# Shaping a nanobody against ribosomal protein bS20

Our target is bS20, a protein of the bacterial small ribosomal subunit: MPHNKSCKKRVKTNEVRRQRNAARGSRMRHTLRDSRTMVQGATEALGDEQLGQVQLTAALLDRMHSKGLIHRNKAARLKSRLVRQAAAAGKN

Our binder starts as this nanobody: QVQLVESGGGLVQAEGSLRLSCLVSGDISDNAFMGWYRQAPGKQREFVARILGDDATQYADSVRGRFTISKDNSKKTLYLQMGSLQPEDTAVYYCRLLGFGAYWGQGTQVTVSS

The two are predicted to dock like this:
Amino acid sequence: MPHNKSCKKRVKTNEVRRQRNAARGSRMRHTLRDSRTMVQGATEALGDEQLGQVQLTAALLDRMHSKGLIHRNKAARLKSRLVRQAAAAGKN
Amino acid sequence: QVQLVESGGGLVQAEGSLRLSCLVSGDISDNAFMGWYRQAPGKQREFVARILGDDATQYADSVRGRFTISKDNSKKTLYLQMGSLQPEDTAVYYCRLLGFGAYWGQGTQVTVSS
């Protein structure tokens, strides 16, 4: 008689959640690095496609905060710095 | 699911001023980047001004110092204050949301007479 079915279900559910959160963290760090590299390497003002990438990164940071994976202050600081750098990219 | 409605265009004399508005409806991210673009007859649509986040702005060189982009988040409205207008500013002006595909309004005509 399997008396631990509820316990096994909870362990599987916790493992799925843990794997999902780790993947989200890795995706966040990769996406942020790509956007910073693009912005810091720019020699001219960013175009619409590049700014779209910055916006998607900012939205990802907000979702990571909403999911409790990063603190509000960290999300705000990372967004503000990225957006300011993107707006200033190129000569000026 | 997002709609953009421009208003405030019209006919104005050279050196005059206009204020364009773009009412945004629907469910949009607080991270939405917004801008104004324009298309003169026979020309490609060109960038005019953008606002990124709360207050990071960019302007095309041809309008810097004459136009001011702003937004009011409580009214979900994007503005373009246009001053020192010249006949070369004659165009259909479009509001855009970046990062959500090609969300464009229908445009508002601005005509500057000499």

The site is mostly helical. It offers the hydrophobic Leu51, Val54, Val83 and several alanines, the polar Gln55, the acidic Asp48 and Asp62, and the basic Lys79 and Arg84. Residues are numbered sequentially along each chain, not by an antibody scheme.

Every structure and binding outcome here is computed, not measured. Each step swaps binder residues in the best design so far, which we call the incumbent.

## 1. Phe33 to Gly, Phe100 to Thr

Phe33, in CDR1, rests against the target's Val54, Gln55 and Val83, while Phe100, in CDR3, has no steady contact. Together, the swaps are predicted to weaken binding greatly, so we keep the starting design. No reliable pose emerges. Removing a ring from a hydrophobic patch is the likelier cause, though the swaps are not tested separately.

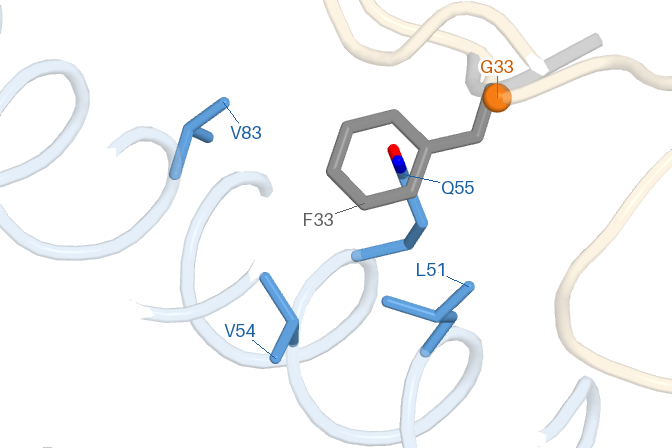
Phe33 to Gly near the target's Leu51, Val54, Gln55 and Val83, with the old side chain gray, the new orange and the target's residues blue. Each close-up shows one of several predicted models, with close polar atoms joined by dashes; the text follows the consensus of the predictions, so the two can differ.

## 2. Gly53 to Lys

Gly53, in CDR2, just grazes the target's Val83. Lysine here is predicted to weaken binding sharply, and we drop it. The model cannot place the binder with confidence. Perhaps a long, positive side chain fits poorly beside Val83 and the target's own Lys79.

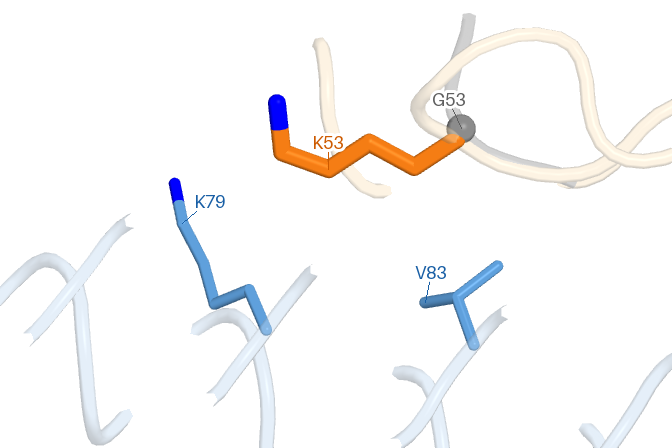
Gly53 to Lys, with the target's Lys79 and Val83.

## 3. Ala32 to Leu, Phe33 to Leu, Leu98 to Ser

In CDR1, Ala32 brushes the target's Gln55, and Phe33 covers Val54, Gln55 and Val83. Leu98, in CDR3, lies against the target's Asp48 and Leu51, its backbone hydrogen-bonded to Gln55.

The trio is predicted to weaken binding, and the incumbent stays. Leu33 reaches the target's Leu51 but gives up Val83, and Ser98 trades packing for a hydrogen bond to Asp48. The binder's Asn31 also loses its hold on Ala58, Asp62 and Lys79. These losses probably outweigh the gains, but we cannot blame any one swap.

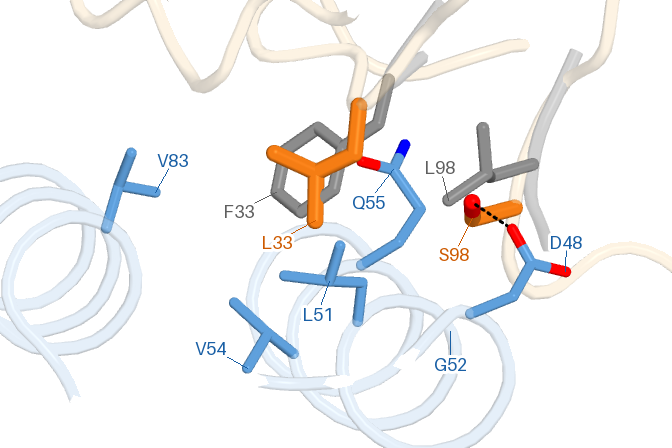
Phe33 to Leu and Leu98 to Ser, with the target's Asp48, Leu51, Val54, Gln55 and Val83.

## 4. Ser29 to Tyr, Phe100 to Ser

Neither Ser29 in CDR1 nor Phe100 in CDR3 holds a steady contact. This pair is predicted to strengthen binding, and both swaps enter the incumbent.

Tyr29 lies across the target's Gln55, Ala58 and Ala59 and hydrogen-bonds to Asp62, while the binder's Asn31 lets go of Ala58 and Lys79. Tyrosine plausibly suits this spot, with a ring for the alanines and a hydroxyl for the acid. Ser100 makes no lasting contact, though it may help indirectly.

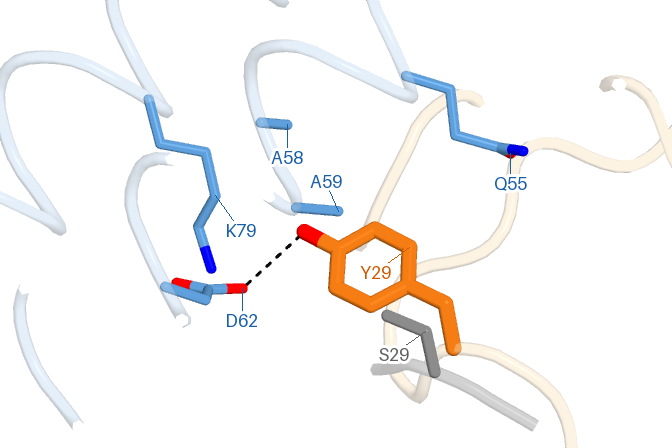
Ser29 to Tyr, with the target's Gln55, Ala58, Ala59 and Asp62.

## 5. Leu52 to Trp, Ala56 to Phe, Leu98 to Phe

In CDR2, Leu52 meets the target's Leu51 and Ala87, and Ala56 skims Val83 and Ala87. Leu98 contacts the target's Asp48, Leu51 and Gln55. The prediction is much weaker binding, so none of these is kept.

Trp52 adds the target's Val83 and Ala86, and Phe56 reaches Val83 and Arg84, but Phe98 retains only Leu51. The pose shifts, and the binder's Arg50 loses its salt bridge to Asp48. The combined bulk may push the partners out of register.

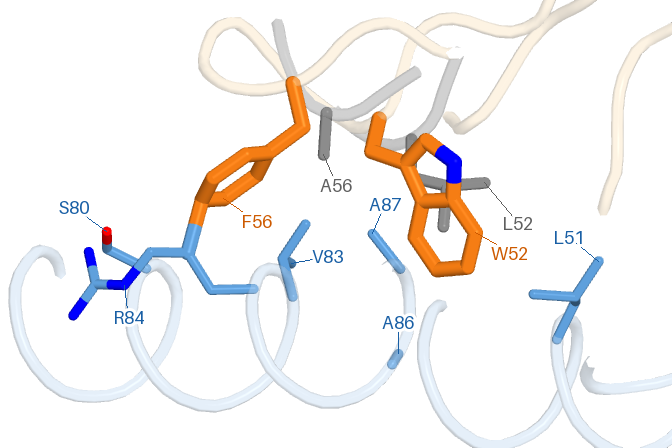
Leu52 to Trp and Ala56 to Phe, with the target's Leu51, Val83, Arg84, Ala86 and Ala87.

## 6. Ala32 to Ile

Ala32 makes only glancing contact with the target's Gln55. Isoleucine is predicted to weaken binding, and alanine stays. The larger side chain grazes Gln55 just as lightly, so the contacts do not explain the loss.

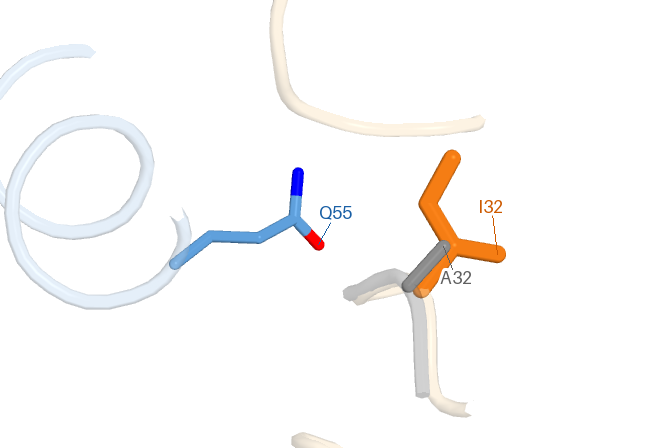
Ala32 to Ile, beside the target's Gln55.

## 7. Tyr29 to Glu

Tyr29 spans the target's Gln55, Ala58, Ala59 and Asp62. With glutamate, binding is predicted to weaken, so we keep tyrosine. Glu29 hydrogen-bonds to Gln55, but the ring's packing is gone, as are the backbone bonds from the binder's Phe33 and Leu98 to Gln55. The binder's Asp30 also comes close to the target's Asp62, so repulsion may add to the cost.

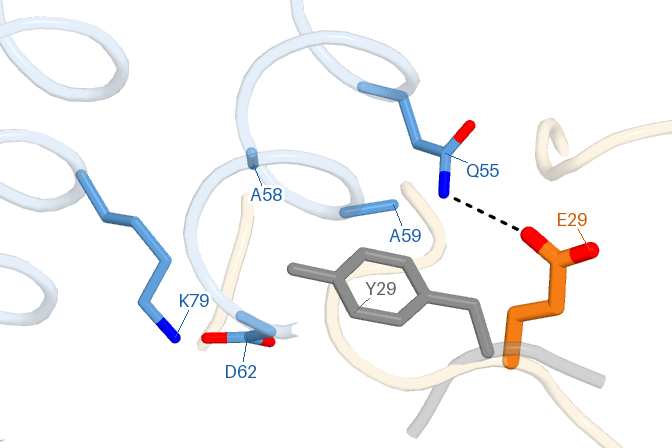
Tyr29 to Glu, with the target's Gln55, Ala58, Ala59 and Asp62.

## 8. Leu52 to His, Leu98 to Phe

Both leucines touch the target's Leu51, with Leu52 also reaching Ala87, and Leu98 reaching Asp48 and Gln55. The swaps are predicted to weaken binding severely and are discarded. There is no trustworthy pose to inspect. As in step 5, rings at both positions may crowd the target's Leu51.

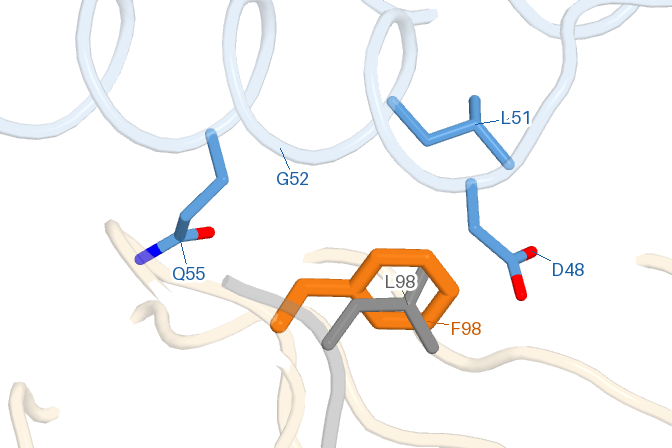
Leu98 to Phe, with the target's Asp48, Leu51, Gly52 and Gln55.

## 9. Gly99 to Ser

Gly99, in CDR3, lightly touches the target's Gly52 and Gln55. Weaker binding is predicted, and the incumbent holds. Ser99 only brushes Gln55, while the binder's Tyr29 loses its contacts with Gln55, Ala59 and Asp62. Even a small side chain here may disturb how CDR1 sits.

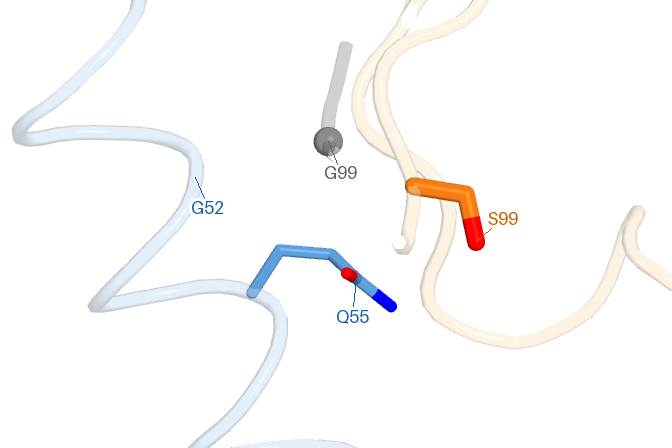
Gly99 to Ser, beside the target's Gly52 and Gln55.

## 10. Phe33 to Gln

In the incumbent, Phe33 nestles among the target's Leu51, Val54, Gln55 and Val83, with a backbone hydrogen bond to Gln55. Glutamine is predicted to weaken binding greatly, and phenylalanine remains. No dependable pose is found. This swap stands alone, so it is our clearest hint that the patch needs a large hydrophobic partner.

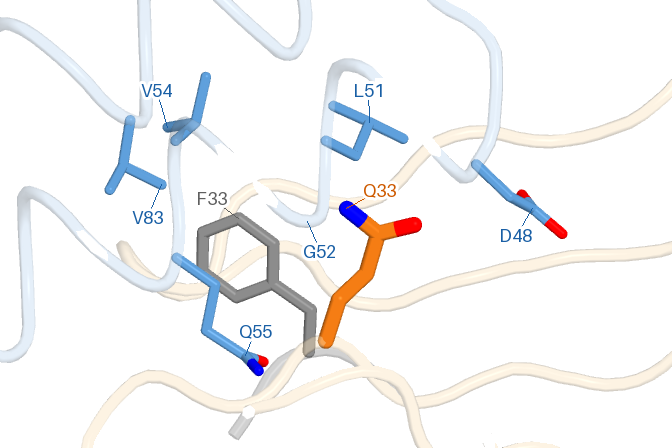
Phe33 to Gln, laid onto the earlier pose, with the target's Leu51, Val54, Gln55 and Val83.

## 11. Phe33 to Thr, Arg96 to Asn, Leu98 to Gln

Phe33 covers that same patch. In CDR3, Arg96 forms a salt bridge with the target's Asp48, and Leu98 leans on Asp48 and Leu51. Predicted binding is far weaker, and we discard the set. The binder again has no convincing placement, plausibly because hydrophobic packing and a charge pair vanish together.

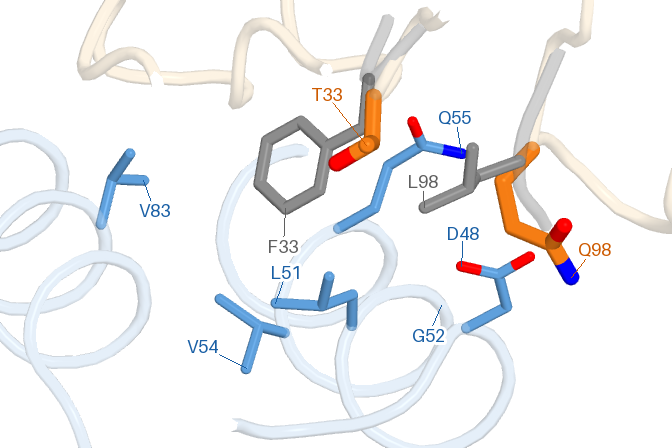
Phe33 to Thr and Leu98 to Gln, laid onto the earlier pose, with the target's Asp48, Leu51, Val54, Gln55 and Val83.

## 12. Tyr29 to Pro, Gln58 to Tyr

Tyr29 contacts the target from Gln55 to Asp62. The binder's Gln58, in CDR2, rests on the target's Ala87 and hydrogen-bonds to its backbone. These swaps are predicted to weaken binding heavily, so neither survives. The pose is too uncertain to read. Proline may distort CDR1, and tyrosine may break the bond to Ala87.

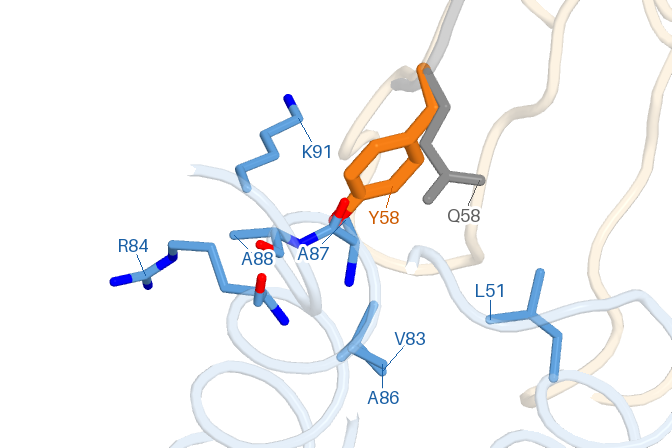
Gln58 to Tyr, laid onto the earlier pose, near the target's Arg84, Ala86, Ala87 and Lys91.

## 13. Asp54 to Phe

The binder's Asp54, in CDR2, has no steady partner. Phenylalanine is predicted to strengthen binding and joins the incumbent.

Phe54 settles against the target's Lys79, Ser80 and Val83, and its backbone hydrogen-bonds to Arg84. Basic neighbours might seem to call for an acid. But lysine has a long hydrocarbon stem, which together with Val83 probably makes a good seat for a ring.

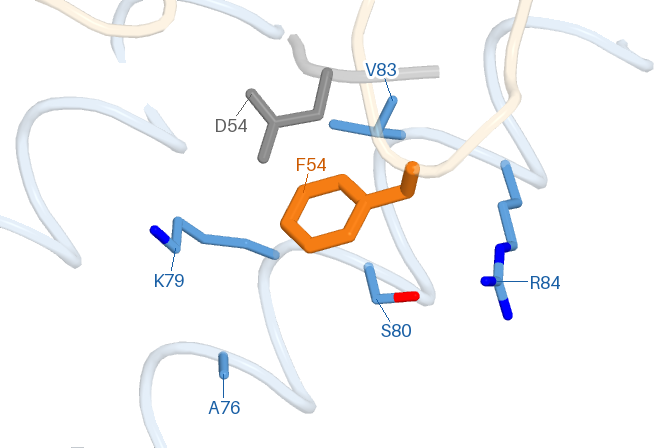
Asp54 to Phe, with the old binder laid onto the new pose, near the target's Lys79, Ser80, Val83 and Arg84.

## 14. Ala32 to Ile, Gly53 to Ser, Leu98 to Glu

Ala32 grazes the target's Gln55, Gly53 grazes Val83, and Leu98 contacts Asp48, Leu51 and Gln55. The combination is predicted to strengthen binding, and all three are carried forward.

Ile32 and Ser53 remain marginal contacts, and Glu98 puts a negative charge near the target's Asp48. The binder's Asp30 likewise nears Asp62, while Tyr29 releases Ala59 and Asp62. The binder's Asn31 does gain packing on Ala58 and a backbone bond to Gln55. Still, the contacts do not really explain the gain, and Ile32 alone was unfavorable in step 6. No single swap earns the credit.

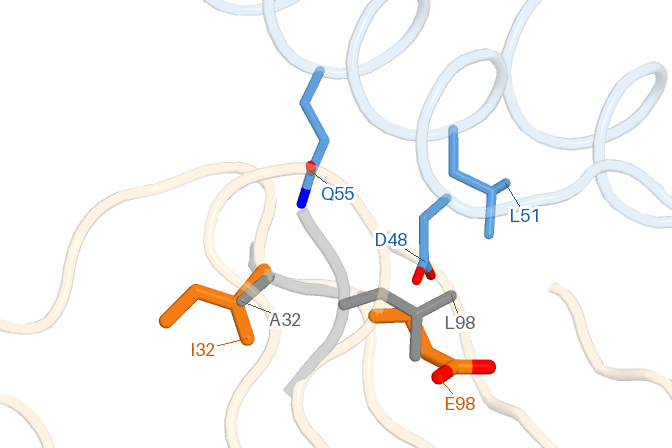
Leu98 to Glu and Ala32 to Ile, with the old binder laid onto the new pose, near the target's Asp48, Leu51 and Gln55.

## 15. Asn31 to Phe

Asn31, in CDR1, now sits against the target's Ala58 and hydrogen-bonds to Gln55 and Asp62. The swap is predicted to weaken binding greatly, so asparagine stays. Phe31 merely skims Gln55 and Lys79. A ring cannot replace the amide's bond to Asp62, and it is probably too bulky here.

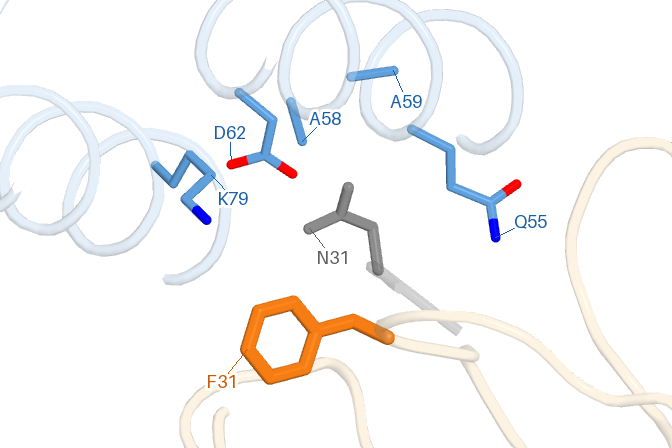
Asn31 to Phe, with the target's Gln55, Ala58, Asp62 and Lys79.

## 16. Asn31 to Phe, Ala56 to Ser, Glu98 to Leu

Asn31 holds the target's Gln55, Ala58 and Asp62, Ala56 now rests on Arg84, and Glu98 sits near Asp48. Binding is predicted to be much weaker, and the incumbent stands.

Leu98 recovers its earlier contacts, and the binder's Tyr37 and Arg50 engage Asp48. But the pose shifts, Phe31 and Ser56 hardly reach the target, and the binder's Leu52 and Phe54 lose packing. Given step 15, Phe31 is the likeliest cause.

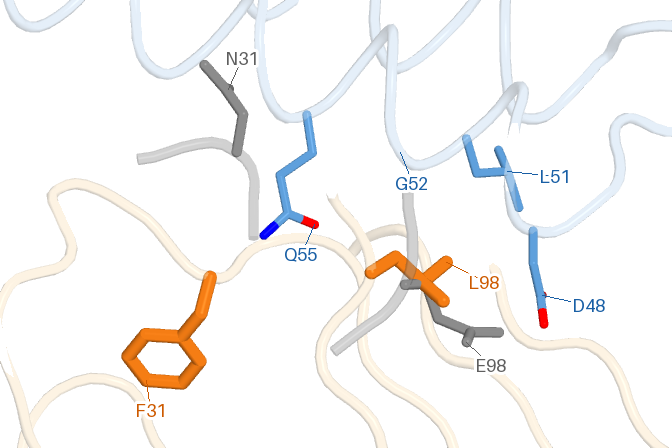
Glu98 to Leu and Asn31 to Phe, with the old binder laid onto the new pose, near the target's Asp48, Leu51 and Gln55.

## What this target wants

The best design comes from step 14 and is predicted to bind far more strongly than the start, with a confidently modelled interface: QVQLVESGGGLVQAEGSLRLSCLVSGDIYDNIFMGWYRQAPGKQREFVARILSFDATQYADSVRGRFTISKDNSKKTLYLQMGSLQPEDTAVYYCRLEGSGAYWGQGTQVTVSS

It carries Tyr29, Ile32, Ser53, Phe54, Glu98 and Ser100.

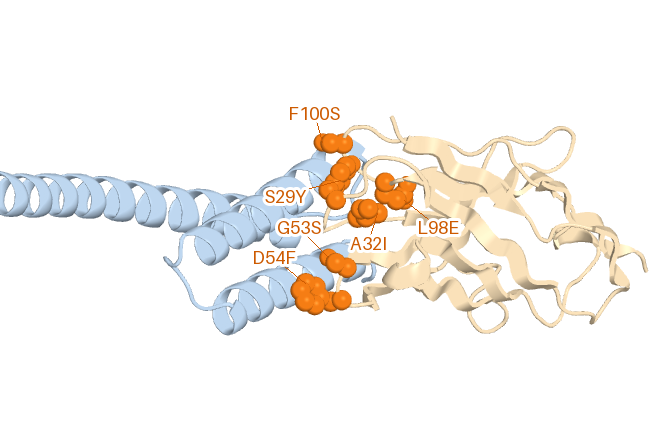
The whole final complex, with the target pale blue, the binder pale orange and the side chains that differ from the start as orange spheres.

The predictions favor a hydrophobic centre built around the target's Val83. The binder's Phe33 covers it along with Leu51, Val54 and Gln55, Phe54 extends the contact to Lys79 and Ser80, and Leu52 to Ala86 and Ala87. The binder's small Ala56 rests on Arg84.

At the edges, they favor a compact hydrogen-bonding residue, Asn31, facing the target's Gln55 and Asp62, and a positive one, Arg96, paired with Asp48. Tyrosine fares better than glutamate at binder position 29, although its contacts fade in the final pose. Glu98 is tolerated, but nothing shows that its charge helps.

They argue against a small or polar residue at binder position 33, a ring at 31, lysine at 53, serine at 99, and rings at 52 and 98 together.